The target is a bacterial protein containing a DUF86 domain. Its binding site is a mostly helical surface on which nonpolar side chains lie among charged and polar ones, and the binder is a 69-residue miniprotein that meets it with two helices.

Target sequence: MDNEVVLNKLESLRRCLNRIQSKTPESYELLANDYDLQDIIVLNLERAIQTCVDIALHIISTQEINVPDTMSKAFFALTNAGLLNQETAERMAKAVGFRNTAVHAYQELDWQIIYSIITLRLDDFKAFAKQMYDLMEQQQPDKP

Starting binder sequence: QNFPSMQEVHRQFSRAFQRFTEVAKRTGSPEAMAKAERALEAFLSYLAAYDEQGKPDARALREFERAAQ

Modelled complex:
């Protein structure tokens, strides 16, 4: 498995999450009324979700796991291979469903929904990142 | 047969979430925050089922509506 590719993607994910966290305002109303915050948060949230999908797909490709037929199923494929716990896979699949139904197909974004996600669900991304870091460490525990 | 539109579901969630978080802010109640978290979880479950099926899922909708009360 090419751990450097996964580790680079995990660093990109960390930057996205840090950026969202540093820019999250104290209230929904502040987000709903600030176009600059909206742009920063939506860009980084969508990028965080896609980066998690890309990490999962990369691991699937390199570990000869059966290729899933949807992006959200990529997380369950990792669970079935013993690489990601079930709760985290479910939470990540829900993030993909949110992106697909609310972000990509949406003429006007619902900032209350986005605010609820960035205030209550960022830990799901962190839990995914932690499990993927731990996986990469196990496969490269001591460099000569 | 007559499922609410996605816009109506979004509105139901937003109202419930605001109601629960306002109580949590005012009282410091962990139970009120737990209700907000459960409503979000059920809403995201409905969105995920919708995304997978390409249409409303009746069971996921009922669970969301219960959580949003």
């Amino acid at each position: 498995m090419d751990n450097e590719v996964v580790l680079n993607k995990l660093e990109s994910l960390r930057r996205c999450l840090n950026r969202i966290q540093s820019k999250t305002p104290e209230s929904y109303e502040l987000l709903a009324n600030d176009y600059d915050l909206q742009d920063i948060i939506v860009l980084n949230l969508e990028r965080a979700i896609q980066t998690c999908v890309d990490i999962a797909l990369h691991i699937i490709s390199t570990q000869e796991i059966n290729v899933p037929d949807t992006m959200s199923k990529a997380f369950f494929a990792l669970t079935n291979a013993g690489l990601l716990n079930q709760e985290t896979a479910e939470r990540m699949a829900k993030a993909v469903g949110f992106r697909n139904t609310a972000v990509h197909a949406y003429q006007e974004l619902d900032w209350q929904i986005i605010y609820s996600i960035i205030t209550l669900r960022l830990d799901d991304f962190k839990a995914f990142a932690k499990q993927m870091y731990d996986l990469m460490e196990q496969q490269q525990p001591d460099k000569p | 047969q007559n499922f609410p539109s996605m816009q109506e579901v979004h509105r139901q969630f937003s109202r419930a979430f605001q109601r629960f978080t306002e109580v949590a802010k005012r009282t410091g109640s962990p139970e009120a925050m737990a209700k907000a978290e459960r409503a979000l979880e059920a809403f995201l479950s409905y969105l995920a089922a919708y995304d997978e099926q390409g249409k409303p899922d009746a069971r996921a909708l009922r669970e969301f509506e219960r959580a949003a009360q």

All structures and outcomes here come from computed predictions of the interface, not from measurements.

At the start, the binder's first helix lays Phe13 and Phe17 against the target stretch from Gln112 to Leu120. Its second helix runs from target Leu120, past Lys94 and Phe98, to Asn100. Mutations always refer to the binder, and each variant is made from and compared with the best design so far, called the working design.

Applied to the starting binder, Glu41→Asp, Asp51→Asn and Glu52→Met are predicted to benefit binding. All lie on the second helix. The shorter Asp41 keeps salt bridges to target Lys94 and Arg121 but loses Arg91, while Asn51 adds a hydrogen bond to target Ser72. Glu52 only grazes target Lys73, whereas Met52 rests against both Lys73 and Phe76. This nonpolar contact may help, although no mutation is tested alone. The variant becomes the working design.

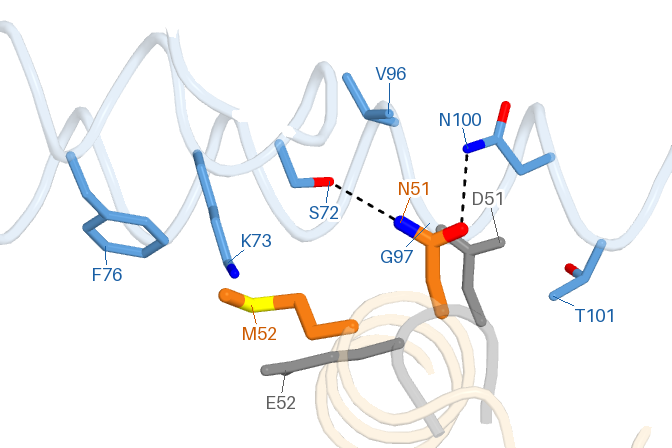
Asp51→Asn and Glu52→Met near target Ser72, Lys73, Phe76 and Asn100, with old side chains gray, new ones orange and target residues blue. Dashes in these pictures mark polar contacts in a single prediction; the text follows the consensus of the predictions, so the two can differ.

On a first computed look, Leu44→Ser with Leu47→Ile seems to hurt binding severely. In the working design, Leu44 lies against target Lys94 and Arg121, and Leu47 against Phe98. The variant cannot be placed reliably on the target, perhaps because a small, polar serine removes nonpolar surface from the middle of the second helix.

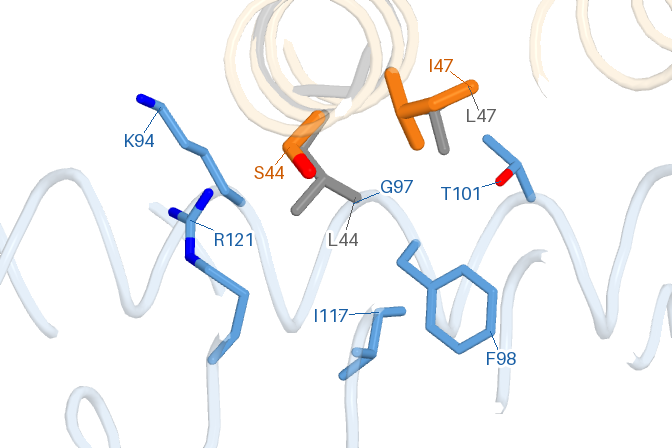
Leu44→Ser and Leu47→Ile overlaid on the working design's pose, near target Lys94, Phe98 and Arg121.

The variant with Leu40→Tyr and Ala48→Gly shows much poorer predicted binding. Leu40 normally fits among target Ser116, Leu120 and Arg121, and Ala48 touches Lys94, but now no dependable complex emerges. Tyrosine may be too bulky for that space, and glycine may loosen the helix.

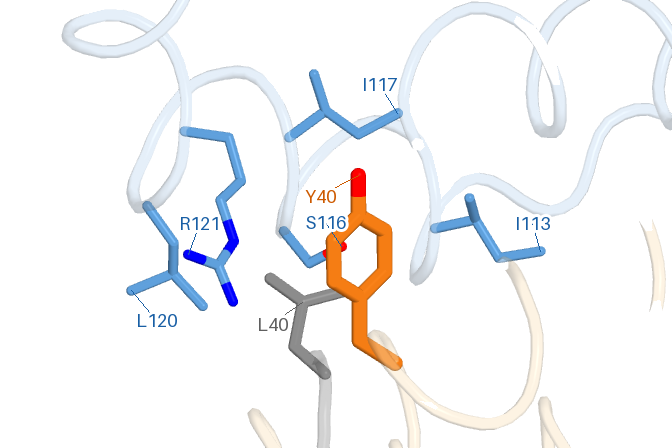
Leu40→Tyr among target Ser116, Leu120 and Arg121.

Modelling Gln7→Ile with Leu47→Asp suggests far poorer binding. Position 7, previously without steady contact, just brushes target Leu109. Asp47 trades packing against target Phe98 for a hydrogen bond to Thr101. Other contacts rearrange, and binder Ser14 loses its hydrogen bond to target Asp110. A carboxylate is costly to remove from water and probably makes a poor neighbour for the Phe98 ring.

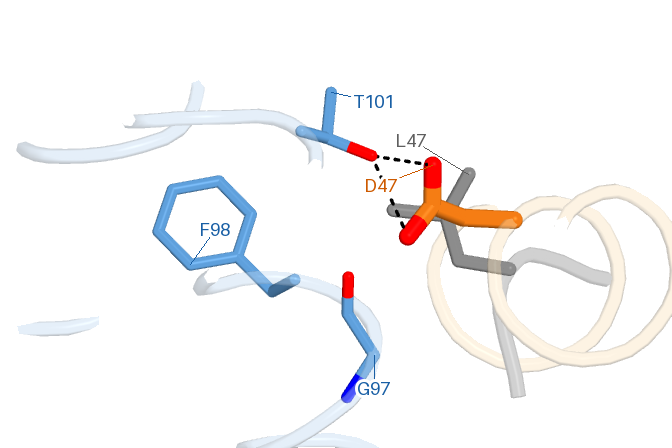
Leu47→Asp beside target Phe98 and Thr101.

With Ser5→Phe, Phe13→Tyr and Phe17→Tyr, interaction with the target is expected to be strongly disfavoured. Loop position 5 makes no lasting contact either way. Tyr13 still meets target Ile113 and Ser116 and adds a hydrogen bond to the latter, but Tyr17 loses Ser116 and Leu120, keeping only Gln112. Binder Met33 also leaves Leu120. The lost packing may outweigh the new bond.

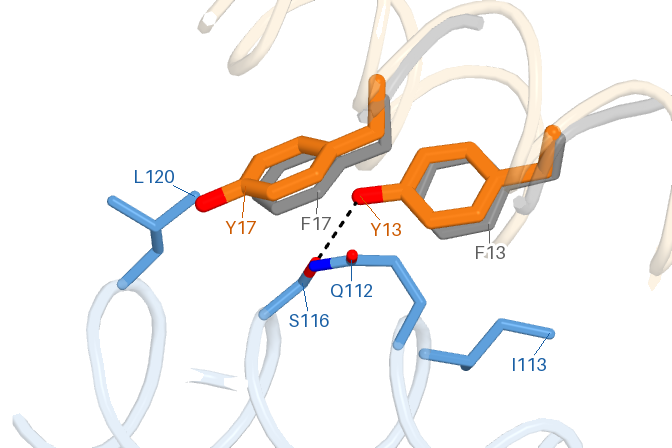
Phe13→Tyr and Phe17→Tyr facing target Gln112, Ile113, Ser116 and Leu120.

Applied together, Glu37→Val, Asn51→Asp and Gln53→Asn are predicted to be detrimental to binding. Position 37 still touches target Leu120, position 51 keeps its hydrogen bonds to Ser72 and Asn100, and position 53 stays off the interface. The contacts do not explain the decline.

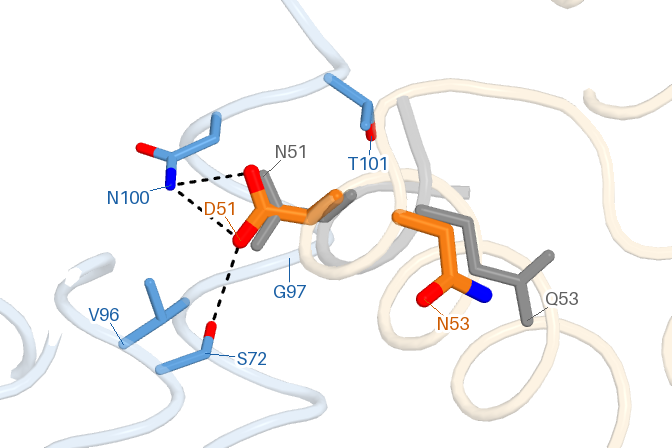
Asn51→Asp and Gln53→Asn, shown with target Ser72, Gly97 and Asn100.

In the model, Ser5→Asn, Phe17→Tyr and Met33→Leu seem to hurt binding. Position 5 remains unengaged, and this time Tyr17 keeps all of phenylalanine's partners. Leu33, however, lacks methionine's contact with target Leu120, so the reach of the longer, unbranched chain may matter.

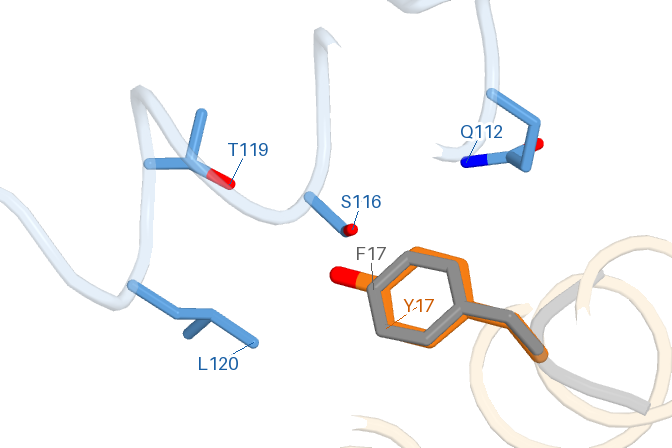
Phe17→Tyr against target Gln112, Ser116 and Leu120.

The variant carrying Phe13→His and Leu44→Met shows far weaker computed binding. His13 keeps target Ile113 but loses Ser116, while Met44 keeps Lys94 and exchanges Arg121 for Ile117. Binder Leu40 also gains Ile117, and Met33 loses Leu120. The smaller, more polar ring and the more flexible chain plausibly fit less snugly, though their effects cannot be separated.

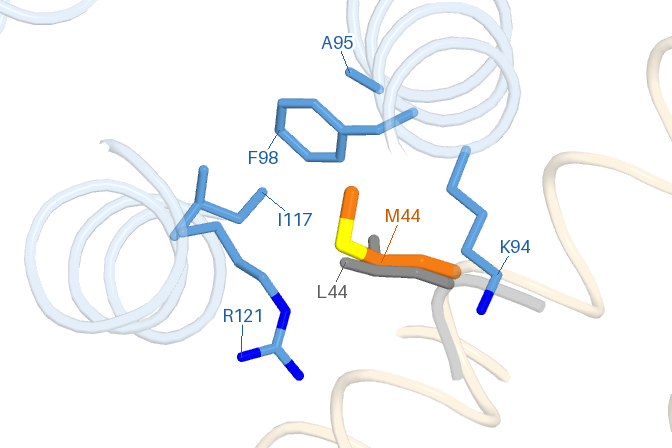
Leu44→Met near target Lys94, Ile117 and Arg121.

Modelling Phe17→Tyr, Leu40→Tyr and Asp41→Tyr suggests a large loss of binding, with no trustworthy bound arrangement. These mutations alter two side chains that cover target Ser116 and Leu120 and remove the charge paired with Lys94 and Arg121. Tyr40 has now twice accompanied an uncertain placement, which makes it a suspect without proving it responsible.

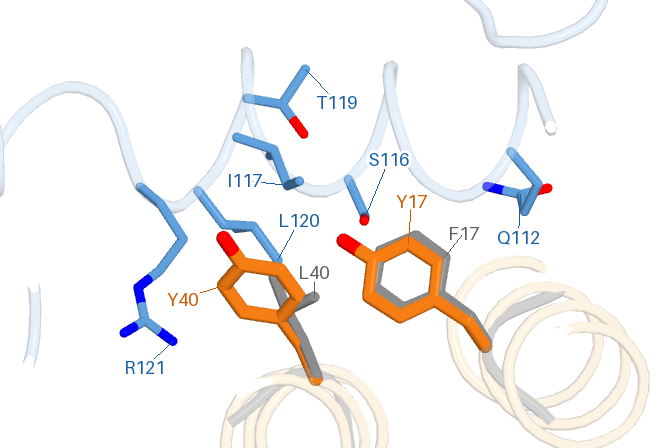
Leu40→Tyr and Phe17→Tyr overlaid on the working design's pose, near target Ser116, Leu120 and Arg121.

With Gln7→Glu, Phe17→Trp and Leu47→Val, binding is expected to be heavily disfavoured. Position 7 has no steady partner, Trp17 retains target Gln112, Ser116 and Leu120, and Val47 touches Gly97 and Thr101 as well as Phe98. No lost contact accounts for the result, although tryptophan's bulk or valine's low helix propensity might contribute.

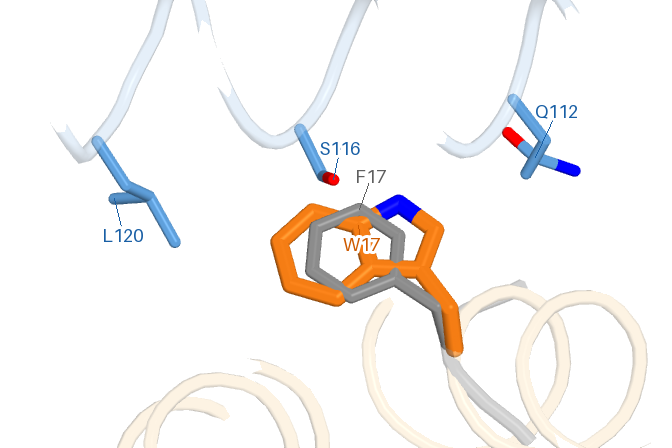
Phe17→Trp beside target Gln112, Ser116 and Leu120.

Introduced into the working design, Met6→Trp and Asn51→Thr are predicted to be very detrimental to binding. Position 6 moves from target Tyr106 to Thr101. Thr51 hydrogen-bonds to target Thr101 and the Gly97 backbone instead of Ser72 and Asn100. Its short, branched side chain may be unable to bridge the original pair.

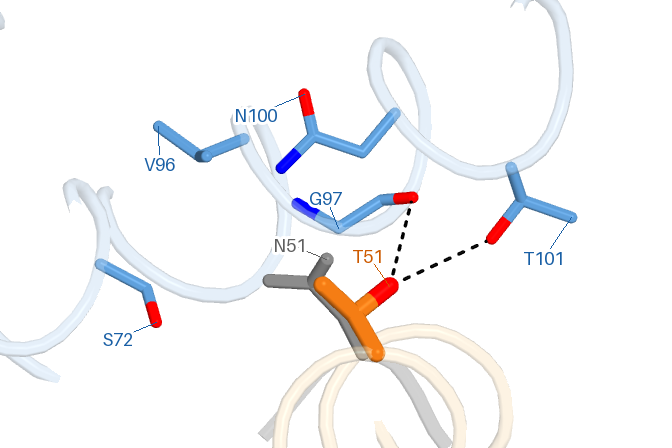
Asn51→Thr among target Ser72, Gly97, Asn100 and Thr101.

As computed, Ser14→Ala with Tyr50→Asn seems to weaken binding. Ala14 still touches target Gln112 but has no hydroxyl to bond with Asp110, and Asn50 gives up tyrosine's glancing contact with target Thr101. The missing hydrogen bond is a reasonable explanation, though either mutation could contribute.

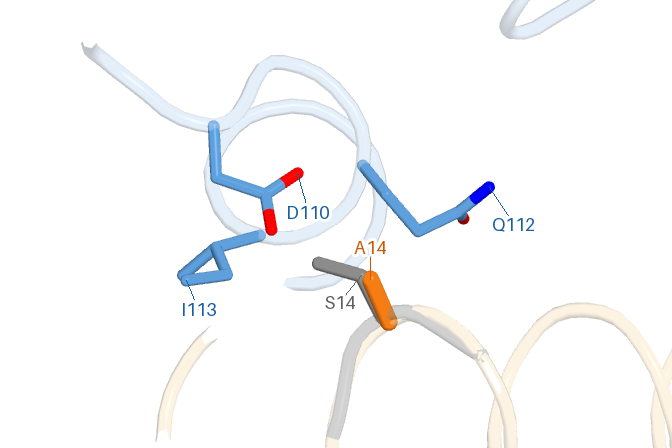
Ser14→Ala next to target Asp110 and Gln112.

The Gln7→Ile, Met33→Arg and Glu37→Ile variant shows much poorer modelled binding. Gln7 has no steady contact to lose, but Met33 and Glu37 both lean on target Leu120 in the working design. Charged arginine may suit that nonpolar spot badly, although the variant's placement is too uncertain to tell.

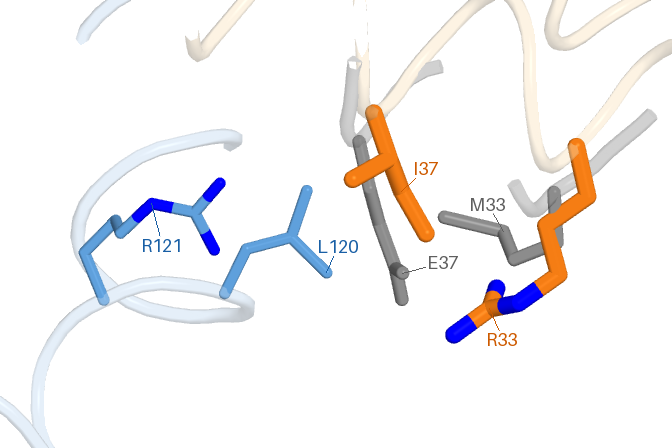
Met33→Arg and Glu37→Ile near target Leu120 and Arg121.

Modelling Ala48→Leu with Asn51→Asp suggests better binding. Where alanine touches only target Lys94, Leu48 also reaches Ala93, and nearby binder Leu44 picks up target Phe98. Asp51 keeps the same partners as asparagine. Since Asp51 also appears in an earlier, poorer variant, added packing from leucine is the likelier cause. Both mutations pass into the working design.

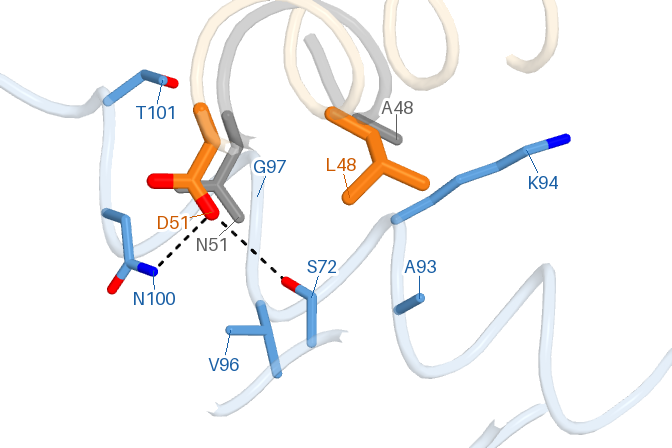
Ala48→Leu and Asn51→Asp with target Ser72, Ala93, Lys94 and Asn100.

With Gln18→Gly, Asp41→Glu and Leu48→Ala, interaction is expected to be strongly disfavoured. Position 18 only skims target Gln112 either way, and Glu41 regains the salt bridge to Arg91. However, Ala48 loses target Ala93, and binder Met52 loses Lys73. The extra ion pair apparently cannot offset reduced packing, a glycine in the first helix, or both.

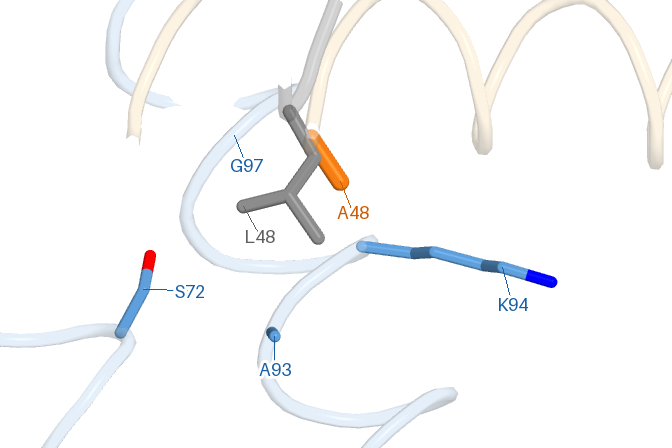
Leu48→Ala beside target Ala93 and Lys94.

Applied to the working design, Ser14→Leu and Leu40→Phe are predicted to be highly detrimental to binding. Leu14 cannot hydrogen-bond to target Asp110, and Phe40 contacts Ile117 in place of Leu120. Binder Leu48 gains target Phe76, but Phe13 loses Ser116 and Leu44 loses Phe98, as though the larger ring displaces its neighbours.

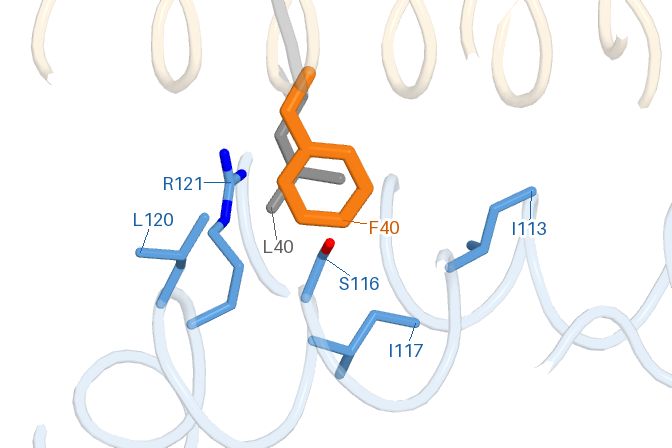
Leu40→Phe among target Ser116, Ile117, Leu120 and Arg121.

In the prediction, Leu48→Ile with Asp51→Val seems to hurt binding greatly. Ile48 exchanges target Ala93 for Gly97, while Val51 touches only Thr101 and forfeits the hydrogen bonds to Ser72 and Asn100. The binder shifts, gaining a salt bridge from Glu37 to target Arg91 but breaking the bond from Ser14 to Asp110. A polar residue at position 51 probably helps hold it in register.

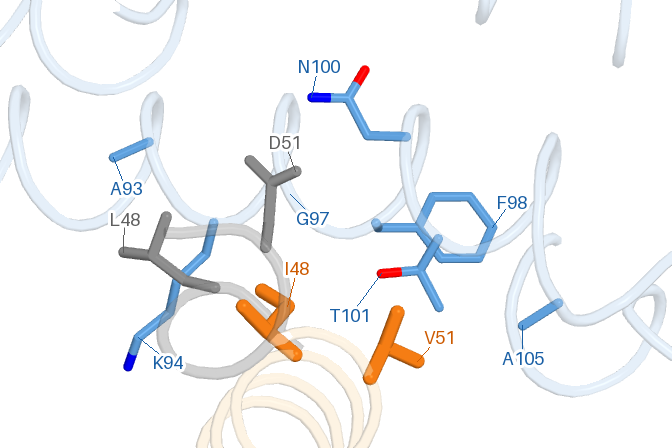
Leu48→Ile and Asp51→Val near target Ala93, Gly97, Asn100 and Thr101.

The best design overall carries Glu41→Asp, Ala48→Leu and Glu52→Met, with position 51 back at its original aspartate. Its interface is confidently modelled, and its predicted binding is far better than that of the starting binder.

Final binder sequence: QNFPSMQEVHRQFSRAFQRFTEVAKRTGSPEAMAKAERALDAFLSYLLAYDMQGKPDARALREFERAAQ

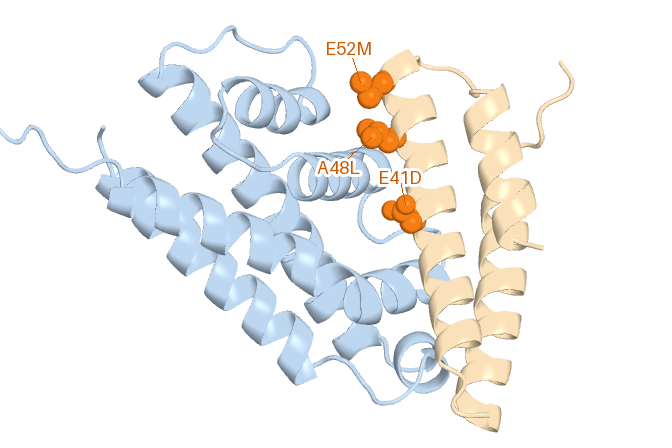
The final complex, with the target pale blue, the binder pale orange and the side chains that differ from the start as orange spheres.

Against this target, the predictions favour a closely fitted nonpolar face. Binder Phe13 and Phe17 cover the target helix around Ile113 and Ser116, Met33 and Leu40 meet Leu120, and Leu44 and Leu47 meet Phe98. Leucine at 48 and methionine at 52 extend that face to target Ala93 and Lys73. Around it, the favoured polar groups are serine at 14 for target Asp110, aspartate at 41 for Lys94 and Arg121, and aspartate or asparagine at 51 for Ser72 and Asn100.

The predictions disfavour aromatic rings at binder position 40, larger or more polar rings at 13 and 17, replacements for Met33, Leu44 or Leu47, threonine or valine at 51, and glycine within the helices. Because every variant combines mutations, these preferences are inferences, but together they suggest that a new hydrogen bond or salt bridge seldom repays the loss of well-fitted packing.